# Exploring substitutions in a minibinder against a core-binding domain protein

The target was a core-binding (CB) domain-containing protein from Euryarchaeota.

Target sequence: MIKIIDQFLQELKVNGTEEKTITDYSKFLKNINRLKALEKWEKTDVNKYILEKHNECLTETVKIYKVRLKRFFTWAGKSELVNHLNT

Starting binder: SNLSPAEVAELLKLLKEENDEVAEYGDVSGDMLALDLKILVKDPNLIAKTFEVLKDFAKFRGTKDPKEKKKIIKEMKKRTLDLIKEYRKSQ

Here is the predicted structure of the unmutated complex.
């Protein structure tokens, strides 16, 4: 669980990502990992999460969540889980 | 009851930073609340109510009783959802 998140965050650091943005990803990924281990997420988990967020927060916030999911899962070699998400 | 732009920015920053504590007491993350409130505070029709939610968070930070912390977070979540509904109607 934590190791894949730490690997992703280290990748962000190496590429010069701002510390504020790295903190945002850390909090976000740890939160959603509690729903289901990130390594076990499938396309249906992504779709369910986004559908639920449309009911809980503004469209612009959902857009930010889509961007975060796309960046993480694309890095993880699982772009097929997220390539259907429009921003 | 007005908050300055600097006070708003600081409370939104703290809401993100204290995300784990906020999530502990409610079914909502501080990151999610901060993202929505940042948009809502810019709407002139919603700004006063949005300030009230941010002031609730300031109260949360100064409160030690876990039952009161939980009550405050639940109220913040409810008020934010009501604001989201108002915002959607105006779009």
């Amino acid at each position: 669980m934590i190791k894949i998140i730490d690997q992703f965050l280290q990748e962000l650091k190496v590429n010069g990502t701002e510390e504020k943005t790295i903190t945002d990803y850390s909090k976000f990924l740890k939160n959603i990992n509690r729903l289901k281990a990130l390594e076990k997420w499938e396309k249906t988990d992504v779709n369910k999460y986004i559908l639920e967020k449309h009911n809980e927060c503004l469209t612009e916030t959902v857009k930010i969540y889509k961007v975060r999911l796309k960046r993480f899962f694309t890095w993880a070699g699982k772009s097929e889980l997220v390539n259907h998400l429009n921003t | 009851s007005n908050l300055s732009p600097a006070e708003v920015a600081e409370l939104l920053k703290l809401l993100k930073e204290e995300n784990d504590e906020v999530a502990e007491y409610g079914d909502v993350s501080g990151d999610m609340l901060a993202l929505d409130l940042k948009i809502l505070v810019k709407d002139p029709n919603l700004i006063a109510k949005t300030f009230e939610v941010l002031k609730d968070f300031a109260k949360f930070r100064g409160t030690k009783d876990p039952k009161e912390k939980k009550k405050i977070i639940k109220e913040m979540k409810k008020r934010t959802l009501d604001l989201i509904k108002e915002y959607r109607k105006s779009q």

All structures and binding outcomes described here were computed rather than measured.

## 1. Asp20 and Asp36

The first candidate had arginine in place of Asp20 and methionine in place of Asp36. In the starting binder, Asp20 formed a salt bridge with target Lys27, while Asp36 lay against target Cys57 and Leu58 and hydrogen-bonded to Thr61 and the Leu58 backbone.

Together, the substitutions were predicted to loosen binding greatly, and no reliable bound arrangement emerged. Either the charge reversal or the loss of hydrogen bonds could have been responsible. The starting design remained the current lead.

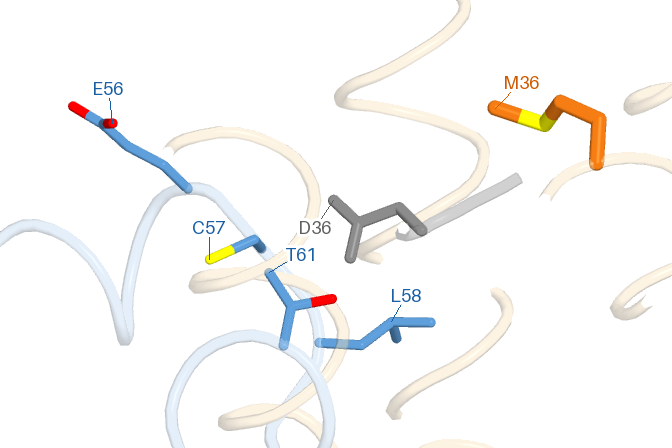
Methionine (orange) in place of Asp36 (gray), overlaid on the earlier design's pose, with target Glu56, Cys57, Leu58 and Thr61 in blue. Each close-up shows one of several predicted models, with close polar atoms joined by dashes; only those that persist from model to model count as bonds in the text.

## 2. Leu35 and Ile39

Threonine went in place of both Leu35 and Ile39 on the binder's second helix. Leu35 had touched target Thr61, Ile64 and Tyr65, and Ile39 had touched target Leu58 and Glu60.

The target was expected to find this candidate a looser partner than the current lead. Its placement was uncertain, but two smaller, more polar side chains probably covered this surface less well.

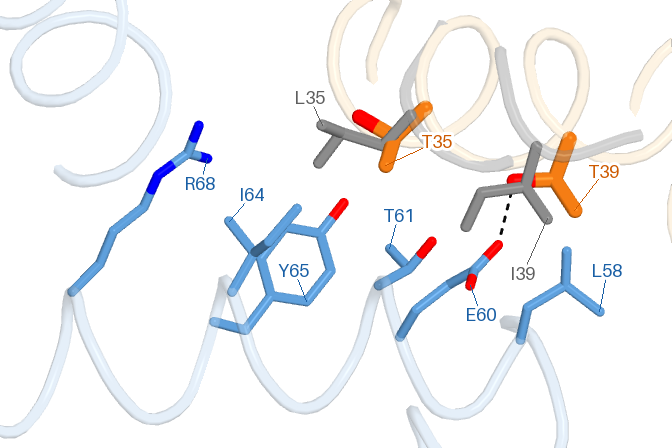
Threonines in place of Leu35 and Ile39, with target Leu58, Glu60, Thr61, Ile64 and Tyr65.

## 3. Ile84

This candidate carried glutamate in place of Ile84, a fourth-helix residue that rested on the target's loop residues Cys57 and Leu58.

Relative to the current lead, it was predicted to bind far worse, and it could not be positioned with confidence. Burying a charge against a nonpolar patch was probably costly.

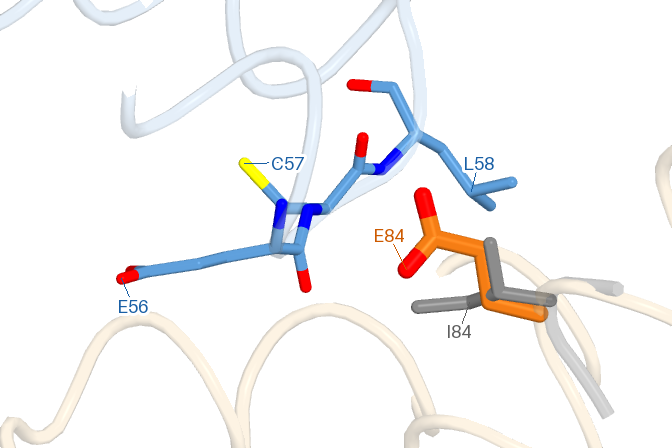
Glutamate in place of Ile84, overlaid on the earlier design's pose, with target Glu56, Cys57 and Leu58.

## 4. Ile84 again

Next came leucine in place of Ile84, offering target Cys57 and Leu58 a side chain of the same size with different branching.

The substitution sharply weakened predicted binding and left the bound arrangement unclear. Since both glutamate and leucine fared badly, the site seemed to depend on isoleucine's shape, with hydrophobicity alone insufficient.

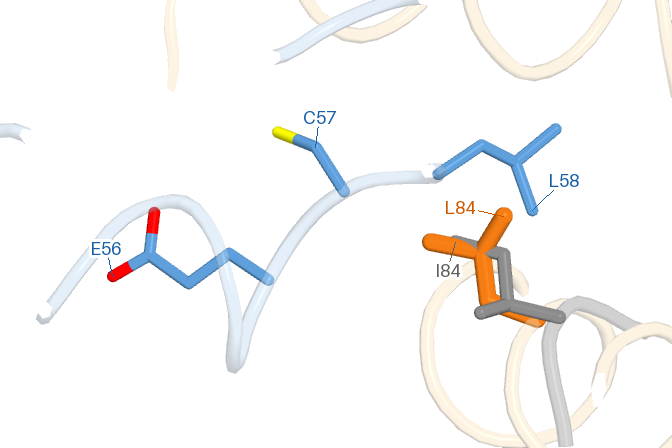
Leucine in place of Ile84, with target Glu56, Cys57 and Leu58.

## 5. Leu35

Asparagine in place of Leu35 put a short amide where the binder had met target Thr61, Ile64 and Tyr65.

The modelled result was a looser partner than the current lead, with no dependable placement. The polar amide was probably a poor replacement for leucine's nonpolar surface.

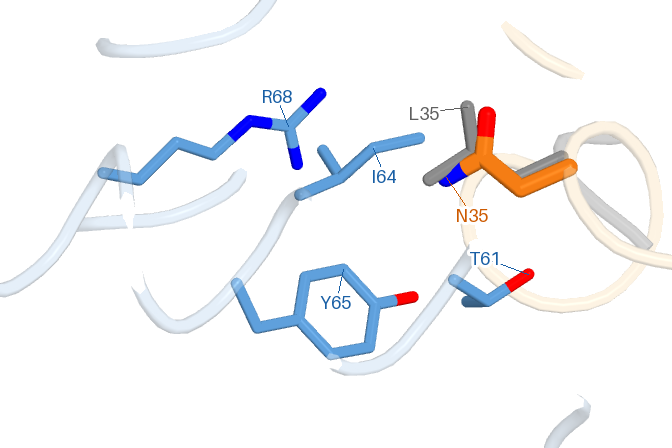
Asparagine in place of Leu35, with target Thr61, Ile64, Tyr65 and Arg68.

## 6. Leu35 again

Glutamine in place of Leu35 presented a longer amide to the same target residues, Thr61, Ile64 and Tyr65.

Compared with the current lead, this candidate was expected to bind worse. Gln35 kept only the Thr61 contact, and binder Lys16 now sat near the similarly charged target Arg68. The results at position 35 suggested a need for hydrophobic packing, and leucine stayed.

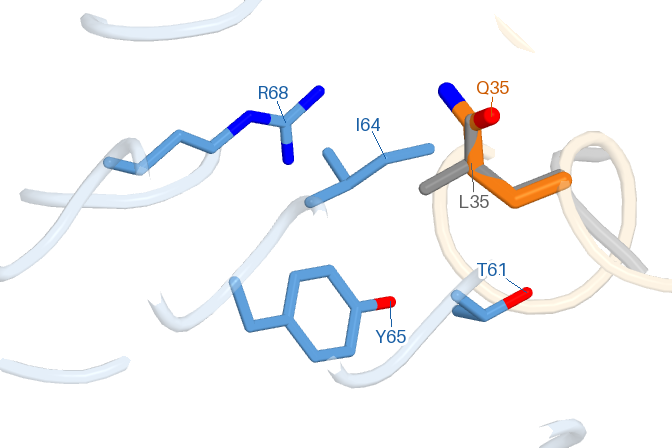
Glutamine in place of Leu35, with target Thr61, Ile64, Tyr65 and Arg68.

## 7. Met32

This candidate had glutamate in place of Met32, which leaned from the second helix onto target Cys57 and Tyr65.

Built into the current lead, the substitution tightened predicted binding. Glu32 kept both contacts, hydrogen-bonded to target Tyr65, and lay along target Lys53, forming a salt bridge. These gains apparently outweighed its closeness to the negative target Glu56. The candidate became the current lead.

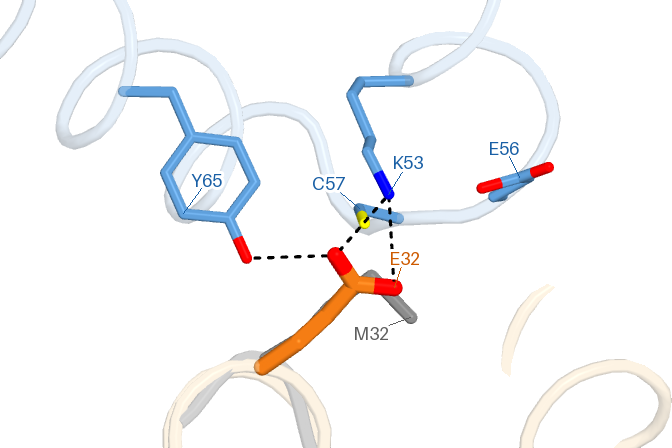
Glutamate in place of Met32, with target Lys53, Glu56, Cys57 and Tyr65.

## 8. Ser29

Lysine went in place of Ser29, a binder loop residue that only grazed target Asn31.

The target was predicted to find this an essentially unchanged partner. Lys29 made no lasting contact, and binder Asn19 lost touch with target Lys27, suggesting that neither earlier contact contributed much. The substitution was not kept.

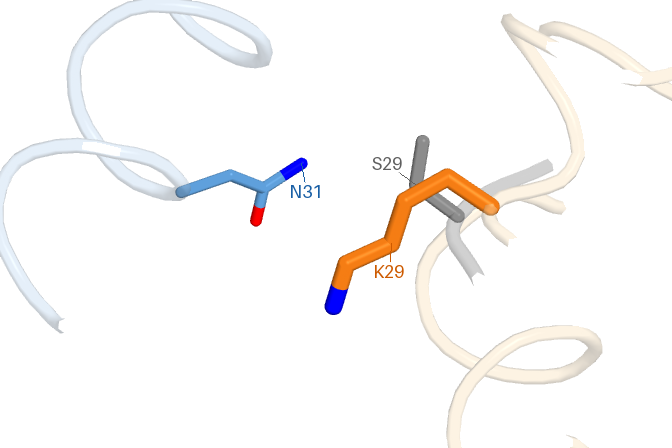
Lysine in place of Ser29, with target Asn31.

## 9. Lys16

Glutamate in place of Lys16 reversed the charge of a first-helix residue that formed a salt bridge with target Asp24.

Relative to the current lead, the candidate was computed to bind better. Glu16 paired with target Lys20 instead and made a backbone hydrogen bond with target Lys27, although binder Lys38 came near the like charge of Lys20. An acid probably suited this spot between two target lysines. Glu16 joined Glu32 in the current lead.

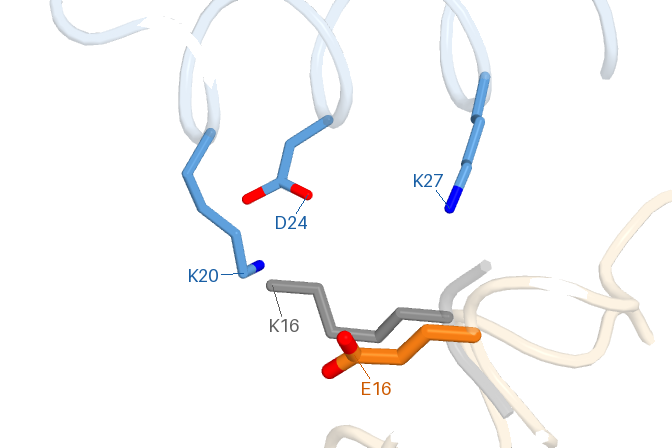
Glutamate in place of Lys16, with target Lys20, Asp24 and Lys27.

## 10. Ala48 and Arg88

This candidate combined proline in place of Ala48 with lysine in place of Arg88. Ala48, on the third helix, had no consistent target contact, while Arg88, on the fourth, hydrogen-bonded to the backbone of target His54 and Cys57.

The pair roughly preserved predicted binding. Pro48 likewise had no regular partner, and Lys88 reached the same backbone, so either basic residue seemed adequate. The current lead was unchanged.

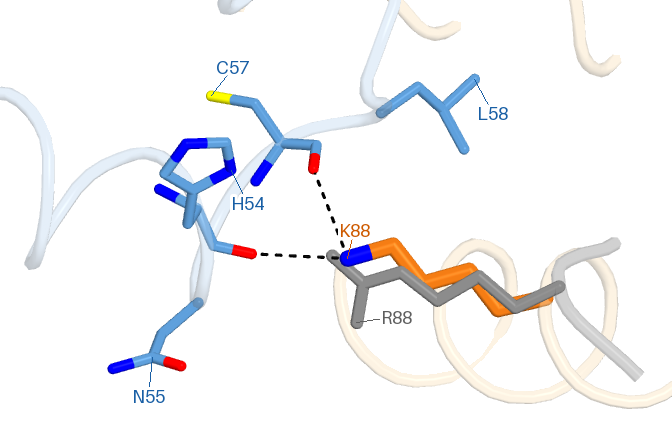
Lysine in place of Arg88, with target His54, Asn55, Cys57 and Leu58.

## 11. Glu16

Glutamine in place of Glu16 neutralized the binder residue that engaged target Lys20 and Lys27, with little change in size.

This made the binder a looser predicted partner. Gln16 only brushed the two lysines, and binder Leu35 lost contact with target Tyr65. The comparison pointed to the negative charge as the useful feature, and Glu16 was retained.

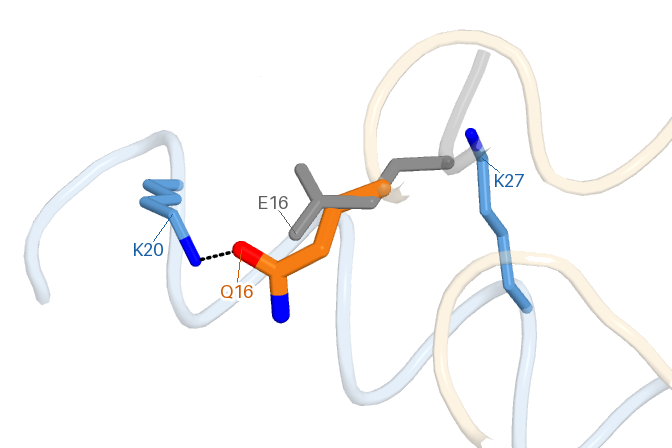
Glutamine in place of Glu16, with target Lys20 and Lys27.

## 12. Asp36

Leucine went in place of Asp36, the second-helix residue that sat against target Cys57 and Leu58 and hydrogen-bonded to Thr61 and the Leu58 backbone.

Against the current lead, this candidate was expected to bind far worse, and it yielded no trustworthy complex. Leucine's side chain cannot form hydrogen bonds, so it probably left those target groups unsatisfied.

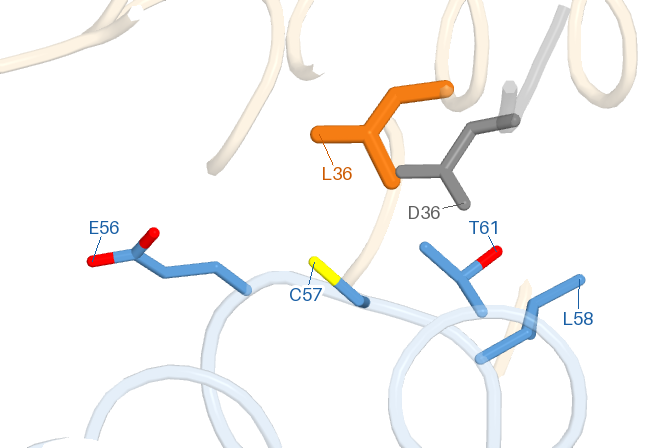
Leucine in place of Asp36, with target Glu56, Cys57, Leu58 and Thr61.

## 13. Asp36 and Thr80

Leucine in place of Asp36, facing the same target loop, was now paired with isoleucine in place of Thr80, a fourth-helix residue without a stable target contact.

These substitutions greatly loosened modelled binding, again leaving the placement unresolved. Added hydrophobicity at position 80 evidently could not make up for losing Asp36, and neither was kept.

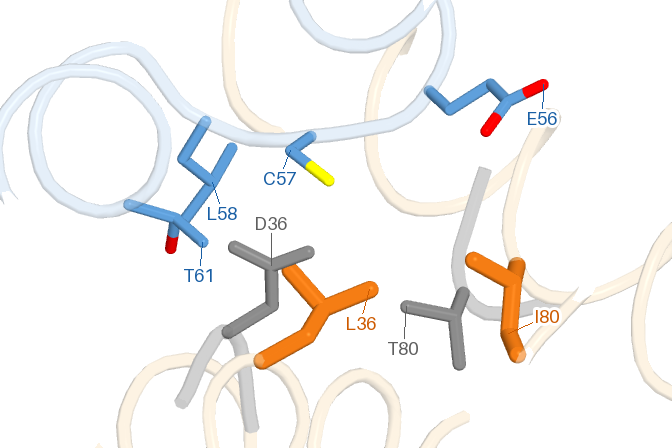
Leucine in place of Asp36 and isoleucine in place of Thr80, with target Glu56, Cys57, Leu58 and Thr61.

## 14. Asp36 and Arg88

This candidate had asparagine in place of Asp36 and lysine in place of Arg88. Asp36 had hydrogen-bonded to target Leu58 and Thr61, and Arg88 to target His54 and Cys57.

The target was predicted to find it a tighter partner than the current lead. Both new residues kept those bonds, and Asn36 also nestled against target Thr61. A neutral amide may be easier to bury than a carboxylate, and Lys88 had seemed neutral alongside Pro48, but neither substitution was tested alone. Both entered the current lead.

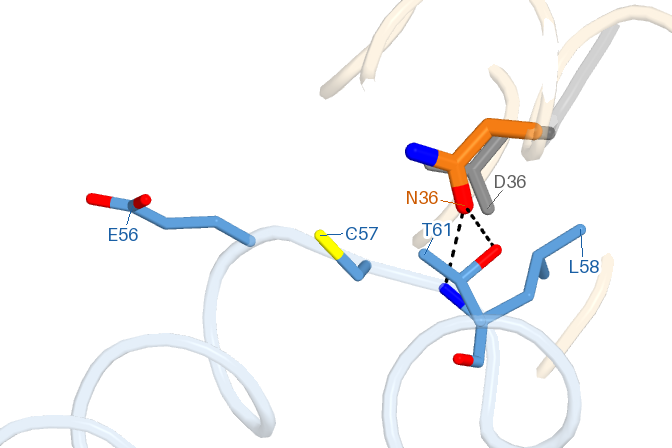
Asparagine in place of Asp36, with target Glu56, Cys57, Leu58 and Thr61.

## 15. Glu32 and Leu81

Aspartate in place of Glu32 and valine in place of Leu81 shortened two binder side chains. Glu32 had lain against target Lys53, Cys57 and Tyr65, and Leu81, on the fourth helix, against target Glu56.

Relative to the current lead, predicted binding was far worse. Asp32 kept the salt bridge and hydrogen bond but lost the packing, while Val81 scarcely reached target Asn55 and Glu56. Length probably mattered at one or both positions, and the longer residues stayed.

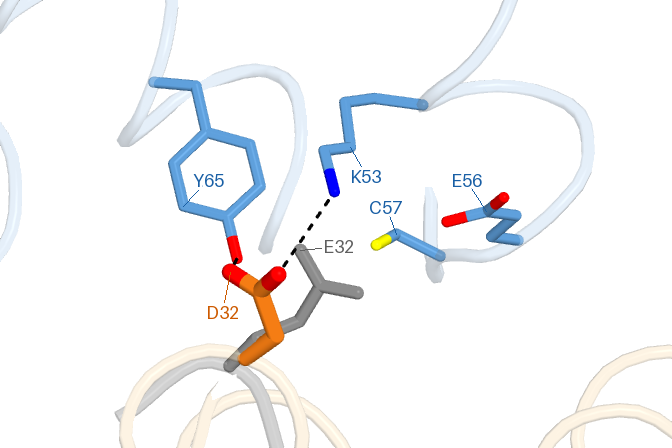
Aspartate in place of Glu32, with target Lys53, Glu56, Cys57 and Tyr65.

## 16. Leu40

Phenylalanine in place of Leu40 enlarged a second-helix residue that touched target Leu58.

Introduced into the current lead, it weakened predicted binding substantially and was set aside. Phe40 still met Leu58, but contacts shifted elsewhere. Binder Asp31 traded its salt bridge with target Arg68 for one with Lys27, and binder Lys77 paired with target Glu56. Binder Glu16 lost its bridge to target Lys20, and binder Leu35 came away from target Thr61. The bulky ring may have nudged the whole interface out of position.

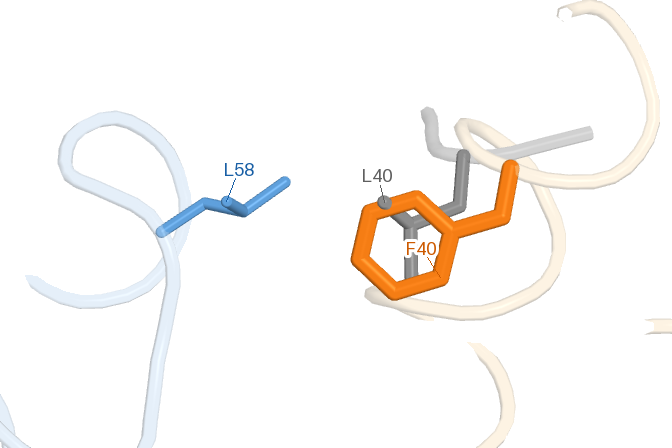
Phenylalanine in place of Leu40, with target Leu58.

## What the predictions favor

The best design was candidate 14, carrying Glu16, Glu32, Asn36 and Lys88. It had a confidently modelled interface and was predicted to bind far better than the start.

Final binder: SNLSPAEVAELLKLLEEENDEVAEYGDVSGDELALNLKILVKDPNLIAKTFEVLKDFAKFRGTKDPKEKKKIIKEMKKRTLDLIKEYKKSQ

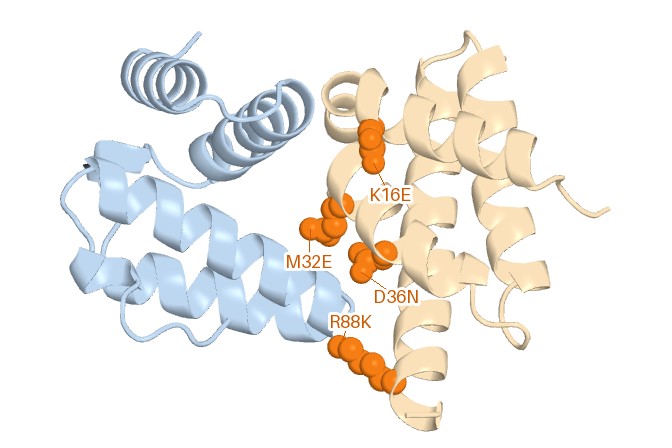
The final complex, with the target pale blue, the binder pale orange and side chains that differ from the start as orange spheres.

The predictions favor a binder that surrounds the target's Cys57 and Leu58 loop with closely fitted side chains, here Ile39, Leu40, Ile84 and Tyr87, while binder Leu35 covers target Thr61 and Tyr65. Binder position 36 calls for a small hydrogen-bonding residue, with asparagine doing best in combination with Lys88, although either lysine or arginine at 88 can reach the target backbone. Glutamates are favored at binder positions 16 and 32, opposite target Lys20 and Lys53.

In the binder, the predictions argue against polar residues at 35, nonpolar ones at 36, phenylalanine at 40, removing the negative charge at 16, and shortening 32 and 81 together. At 84, they disfavor even the modest change from isoleucine to leucine.